# Designing a minibinder against a Microbacterium DUF218 protein

The target is a DUF218 domain-containing protein from Microbacterium.

Target sequence: MRPLGWMPWLAAAGAAVLAFGEVQAWRTSRRAYPASPTIGPTDGRDVVLVLGFRSREDGRLNALQAWRTRIAVRSAPPAPGALFVFSGGTVRGSEPEAVVMARHATLRLGVEPDAVAIEAAAESTRENLSFSLPWLREARTIRIASNTAHAHRARGYLRELDPRLWERLRRTRDFRPLELGPLRLALTFYDAVAARSAGRAAAMAAANRPVEGARARTGADDGAFAGGQRSGATDA

Starting minibinder: MLEKFIEFFIEFMRLLFEMFKIYLRDNNSGGSNGSLVKEMGDVLEEMFELHEKFLQALDEEFEEEEEEEE

Structure prediction before any mutation:
Amino acid sequence: MRPLGWMPWLAAAGAAVLAFGEVQAWRTSRRAYPASPTIGPTDGRDVVLVLGFRSREDGRLNALQAWRTRIAVRSAPPAPGALFVFSGGTVRGSEPEAVVMARHATLRLGVEPDAVAIEAAAESTRENLSFSLPWLREARTIRIASNTAHAHRARGYLRELDPRLWERLRRTRDFRPLELGPLRLALTFYDAVAARSAGRAAAMAAANRPVEGARARTGADDGAFAGGQRSGATDA
Amino acid sequence: MLEKFIEFFIEFMRLLFEMFKIYLRDNNSGGSNGSLVKEMGDVLEEMFELHEKFLQALDEEFEEEEEEEE
């Protein structure tokens, strides 16, 4: 039995798509960092800011929360040890995202309880950064742990918020070759929808200061309020 | 091994198609349905769980092969 003439081309196309996805993720993981990073206070901690993701409806750990936490732990410097700042508010039930993720880090990933800080009020990526400023200002270095595209957006937000803190950024291990395999495509769809939600929130904020004609299209008071408001849509 | 890969592939493609449908609904809605981020997050969680189960199955197979080389 000999193969059909098109089967090698299908295999090559699939490999090219996966390779393209890997290269794009690698590029994204390296972007928005200072060319000459600085160091903060000498006696400061190396801070890893872990961005929250919504918990399951029953309050249990979400797989994305677990993965972001693993990224945070593997990105931390080995000694003298990092301070993990988990940031994210209450989605449902009685527990903030930050608490759920921090519990996973301490119970399953070997993080010492005194290496954990909780920021439990943030409902957006911008709030993750602004409400974590007390820890970021005192940080010797700053790492932002999340999936690649989300962490990239957060680095941009940090630069807008405080360029001197942005200059303390260090790379994380949010990209490992082939780690996601075909999951790369799944994240592309998620990140596209999440980015649109974040864009609507930014447009709403801009409209509250000066009036923008294009924003007034029909449906402006849409589901971004439900999806990006608080409860589990911190990526927006 | 081959059977586990086929099972993973079939379920993965099903879930990926679900994500594509949600993406199209979000694209067609003009951003009026914020619940689509939550729906997308649910499917993404299932894909991560499926992927982790598959990696665990591969690790178990490699451990068995190492033991048998002796």

All structures and outcomes here are computed predictions, and none has been measured by experiment.

## Around the target's Val193 and Arg196

The first round tries V37Y in the binder's second helix, where Val37 rests against the target's Val193. The design ranks about the same, so the parent sequence, meaning the best design so far, stays as it is. The tyrosine keeps that contact, reaches the target's Ala194 and Ser197, and hydrogen-bonds to its Tyr190. The contacts don't explain why this brings no gain.

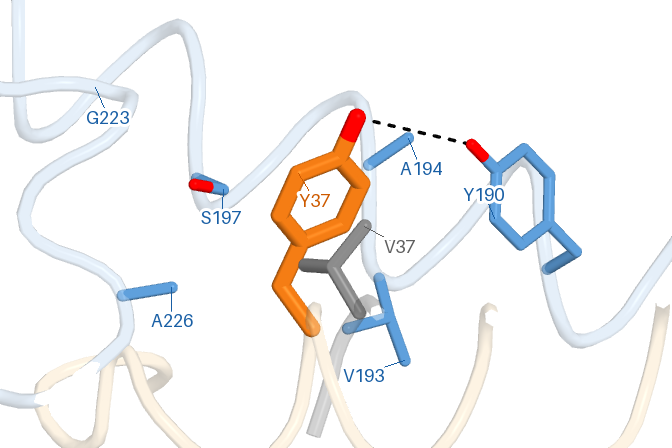
V37Y beside the target's Tyr190, Val193, Ala194 and Ser197, with the old side chain gray, the new one orange and target residues blue. These views use one predicted model apiece and draw its polar contacts as dashes; a bond that most other predictions lack is treated as absent in the text.

Y23I changes a first-helix tyrosine that lies against the target's Phe189, Ala192 and Arg196 and hydrogen-bonds to that arginine. The mutant is a poorer predicted binder and is dropped. It cannot be placed reliably on the target, perhaps because a short, branched side chain cannot cover the same surface as a ring.

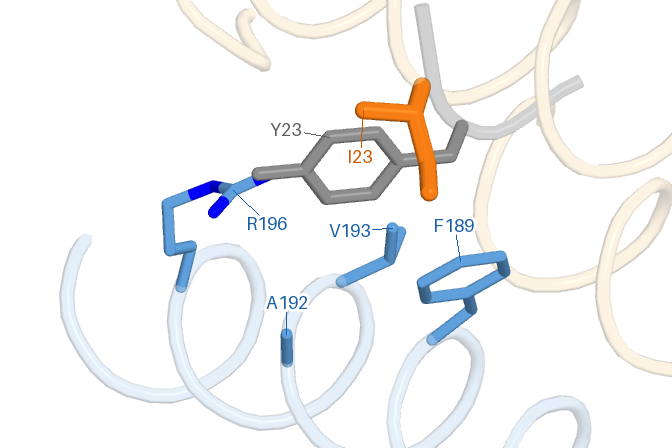
Y23I with the target's Phe189, Ala192, Val193 and Arg196.

S32H alters a binder loop residue with no steady hold on the target. The modelled interaction is essentially unchanged, and serine stays. Histidine only grazes the target's Arg200, probably too lightly to matter.

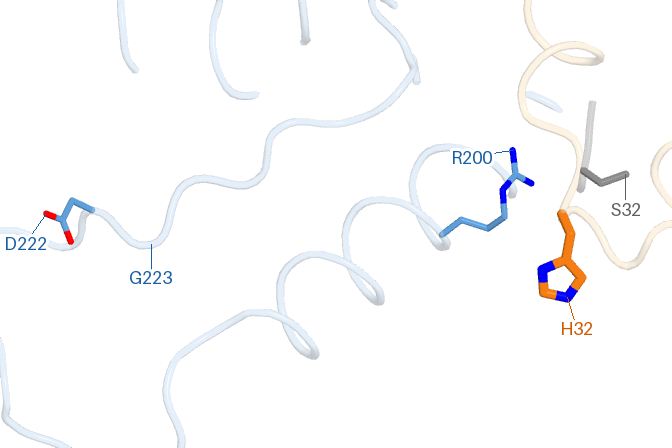
S32H near the target's Arg200, Asp222 and Gly223.

S35N replaces another serine without a lasting target contact, this time in the binder's second helix. The ranking holds level and the mutation is left behind. Asparagine finds no steady partner either, which suggests this position contributes little directly.

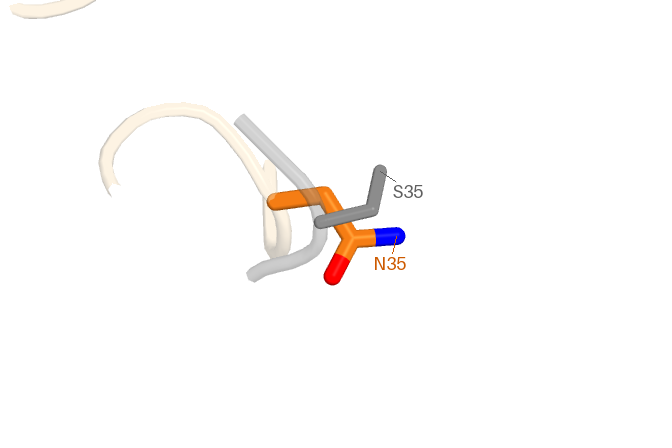
S35N, with no target residue near enough to draw.

Y23F returns to the binder's Tyr23 and removes the hydroxyl from the ring that meets the target's Phe189, Ala192 and Arg196. This is about as good a predicted binder as the parent sequence, which keeps tyrosine. Phenylalanine touches the same residues without the hydrogen bond to Arg196. Taken with Y23I, this points to the ring as the useful part.

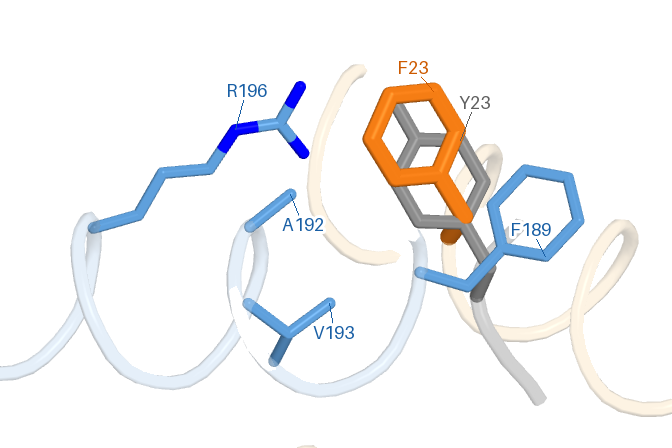
Y23F with the target's Phe189, Ala192, Val193 and Arg196.

## The hydrophobic surface from the target's Trp67 to Phe189

F48Y adds a hydroxyl to the binder's Phe48, which sits on the second helix among the target's Ala63, Leu64, Trp67, Leu183 and Leu187. The design ranks lower and is discarded. No dependable bound structure emerges, but a likely cause is the cost of taking a polar group out of water and burying it among nonpolar side chains.

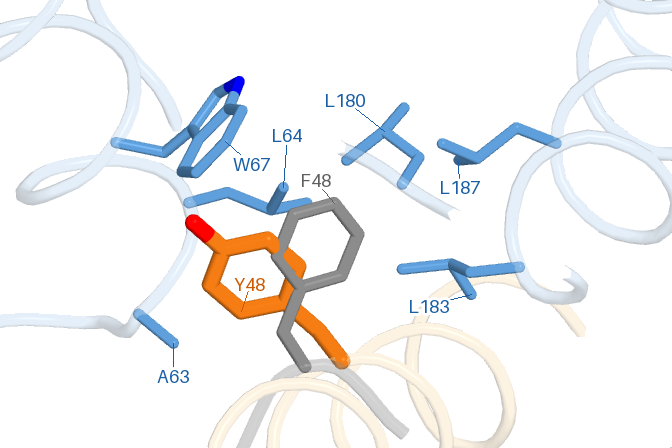
F48Y among the target's Ala63, Leu64, Trp67, Leu183 and Leu187.

M19I swaps a first-helix methionine that touches the target's Ala186, Phe189 and Tyr190. The modelled interaction stays much the same, so methionine remains. Isoleucine holds on to Ala186 and Phe189 but loses Tyr190, a contact that seems dispensable from this position.

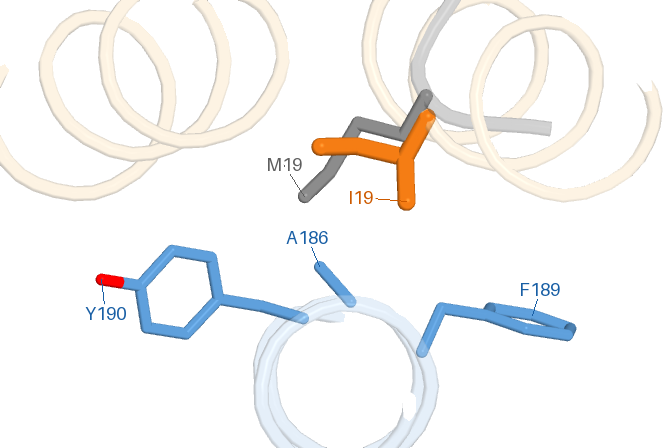
M19I beside the target's Ala186, Phe189 and Tyr190.

One helical turn away, L16V shortens a leucine that meets the target's Leu185, Ala186 and Phe189. The modelled interaction gets weaker, and leucine is retained. The mutant's placement is uncertain. Valine may be too short to fill the space, and it is also less comfortable in a helix.

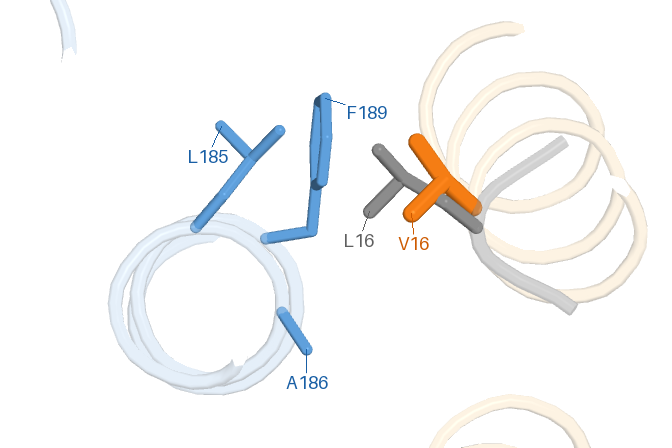
L16V with the target's Leu185, Ala186 and Phe189.

F20M removes a first-helix ring that leans on the target's Phe189. It ranks alongside the parent sequence and is not adopted. Methionine still reaches Phe189, so a flexible nonpolar chain appears to serve as well as an aromatic one here.

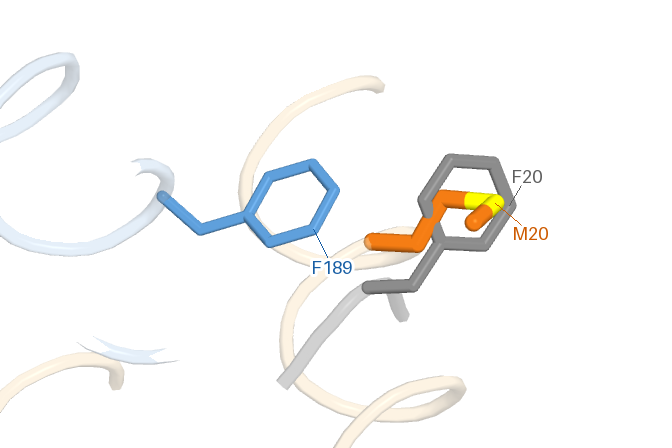
F20M next to the target's Phe189.

## The target helix from Tyr190 to Ser197

N27W puts a large ring in place of a first-helix asparagine that hydrogen-bonds to the target's Arg196. The result is a better predicted binder and becomes the parent sequence. Tryptophan lies against Arg196, while the hydrogen bonds to it from binder positions 27 and 23 both disappear. Arginine offers a long chain and a flat head as well as a charge, and covering that surface may be worth more than exposed hydrogen bonds.

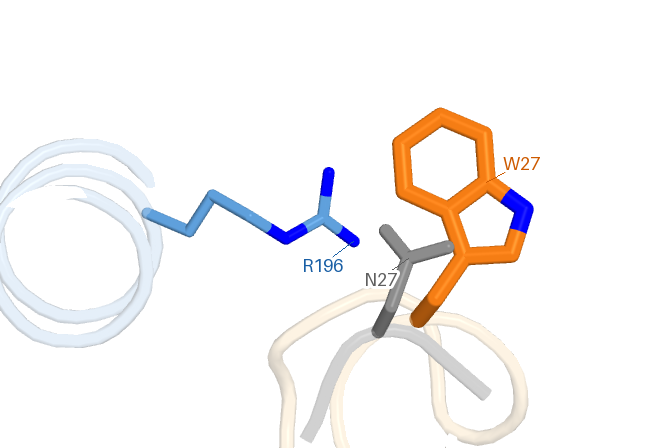
N27W beside the target's Arg196.

V37I slightly enlarges the binder valine that touches the target's Val193. The ranking hardly moves, and valine stays. Isoleucine extends to the target's Ala194 and Ser197, but as with tyrosine, the extra reach seems to buy nothing.

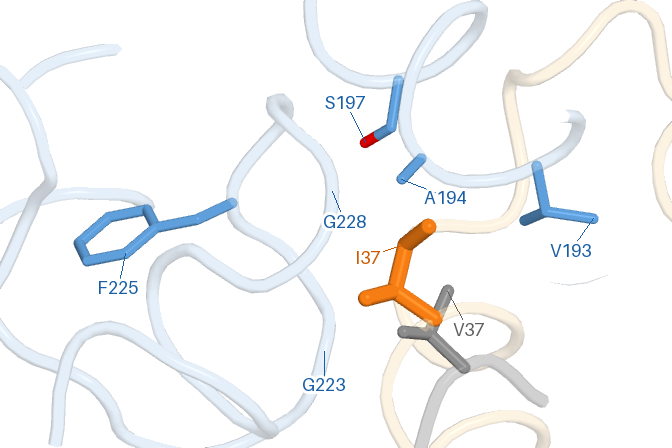
V37I with the target's Val193, Ala194 and Ser197.

M40A trims a second-helix methionine in contact with the target's Phe189, Tyr190 and Val193. This design ranks higher, so M40A joins N27W in the parent sequence. Alanine touches only Tyr190, but its neighbours adjust: the binder's Leu16 regains the target's Ala186, its Met19 trades Ala186 for Tyr190, and its Tyr23 reaches Val193. Removing bulk may let the first helix settle more snugly.

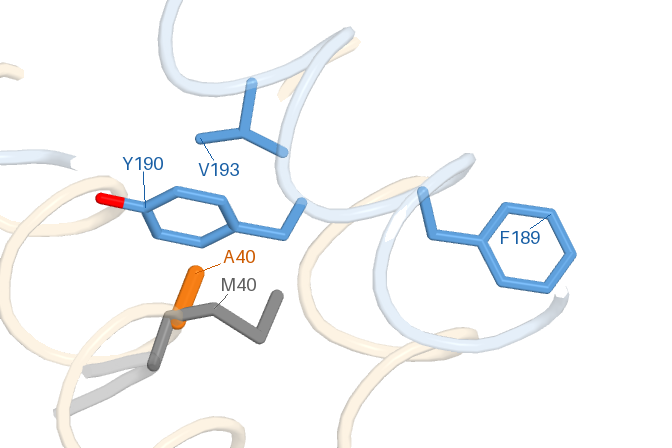
M40A facing the target's Phe189, Tyr190 and Val193.

## The target's arginines and the patch around Ala186

D42N neutralizes a second-helix aspartate that forms a salt bridge with the target's Arg54. The modelled interaction is about as strong as before, and aspartate is kept. Asparagine hydrogen-bonds to the same arginine, suggesting that a neutral polar partner is enough.

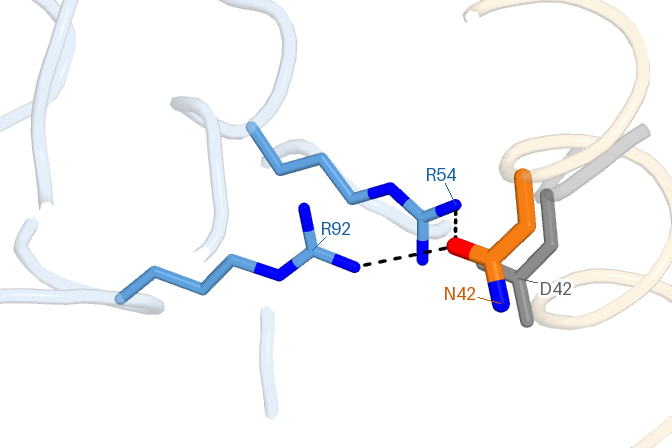
D42N near the target's Arg54 and Arg92.

L44V shortens a second-helix leucine nestled against the target's Ala186, Leu187 and Tyr190. The mutant is a far poorer predicted binder and is rejected. Valine retains only Tyr190, and the binder's Glu49 loses a hydrogen bond to the backbone of the target's Ala63. Despite some new contacts elsewhere, leucine's reach into this hydrophobic patch appears hard to replace.

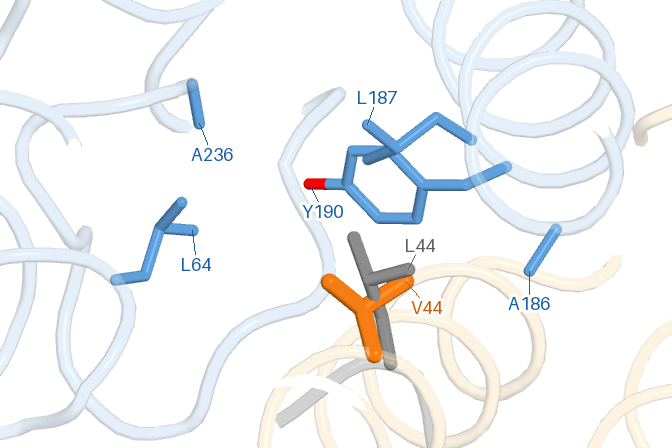
L44V with the target's Leu64, Ala186, Leu187 and Tyr190.

W27I exchanges the binder tryptophan lying on the target's Arg196 for a smaller nonpolar residue. The two designs rank about equally, so tryptophan stays. Isoleucine merely brushes Arg196, which weakens the idea that covering the arginine explains the earlier gain. Nonpolar character, or a better fit to a helix than asparagine has, may matter more, though the contacts don't settle it.

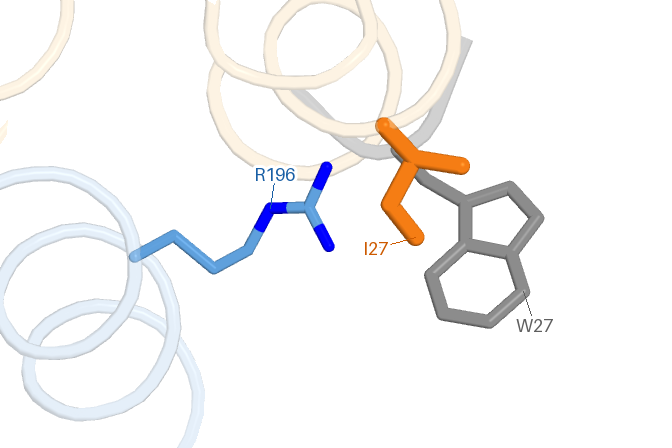
W27I beside the target's Arg196.

M47R introduces a charge where the binder's Met47, on the second helix, touches the target's Ala186. The modelled interaction gets much weaker, and the mutation is dropped. There is no trustworthy bound arrangement to inspect, but this nonpolar patch probably offers nothing to offset burying a charge.

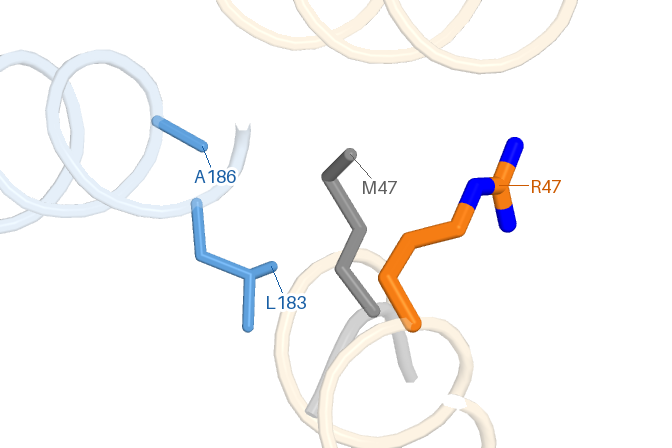
M47R near the target's Leu183 and Ala186.

## Beside the target's Phe53 and Asn62

E45V replaces a second-helix glutamate that forms salt bridges with the target's Arg54 and Arg92, and both touches and hydrogen-bonds to its Asn62. The design ranks higher and becomes the parent sequence. Valine gives up those polar bonds and tucks against the target's Phe53, Asn62 and Leu64, while the binder's Lys38 comes to rest along the target's Arg54. Salt bridges compete with water, so sheltering nonpolar surface may be the better bargain here.

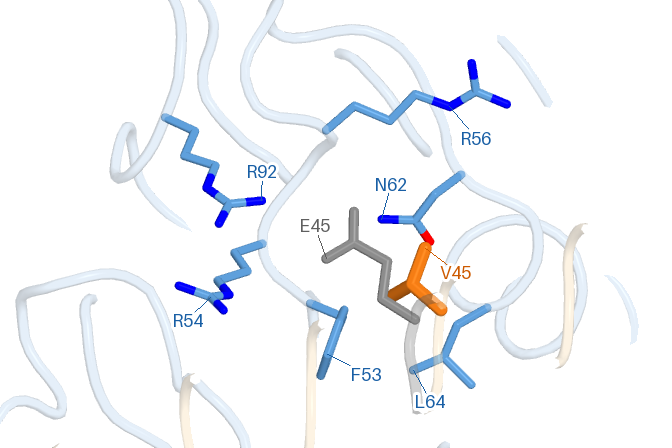
E45V among the target's Phe53, Arg54, Asn62, Leu64 and Arg92.

## The whole interface

The best design carries N27W, M40A and E45V. It is a far better predicted binder than the starting minibinder, and its interface is modelled with confidence.

Final sequence: MLEKFIEFFIEFMRLLFEMFKIYLRDWNSGGSNGSLVKEAGDVLVEMFELHEKFLQALDEEFEEEEEEEE

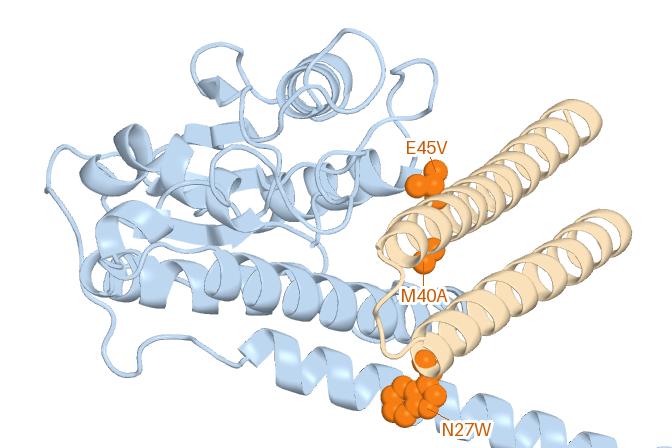
The final complex, with the target pale blue, the binder pale orange and the side chains that differ from the start as orange spheres.

## What this target wants from a binder

The predictions favor a hydrophobic face on two helices, covering the target from Leu64 and Trp67 across Leu183 to Val193. Binder positions 16, 23, 44, 47 and 48 appear to carry it. They do best with leucine at 16 and 44, an aromatic ring at 23, an uncharged methionine at 47 and phenylalanine at 48.

Around that core, the predictions prefer a small alanine at binder position 40, a nonpolar valine at 45, and tryptophan or isoleucine at 27. Aspartate and asparagine serve about equally at 42, opposite the target's Arg54. Binder positions 19, 20, 32, 35 and 37 tolerate the mutations tried but gain nothing from them.

The changes to avoid, on these predictions, are shortening either key leucine to valine, replacing the ring at 23 with a short branched chain, and bringing a positive charge to 47 or a hydroxyl to 48. The largest predicted penalties fall at 44 and 47, both facing the target's Ala186, where the binder needs side chains that are nonpolar and long enough to reach.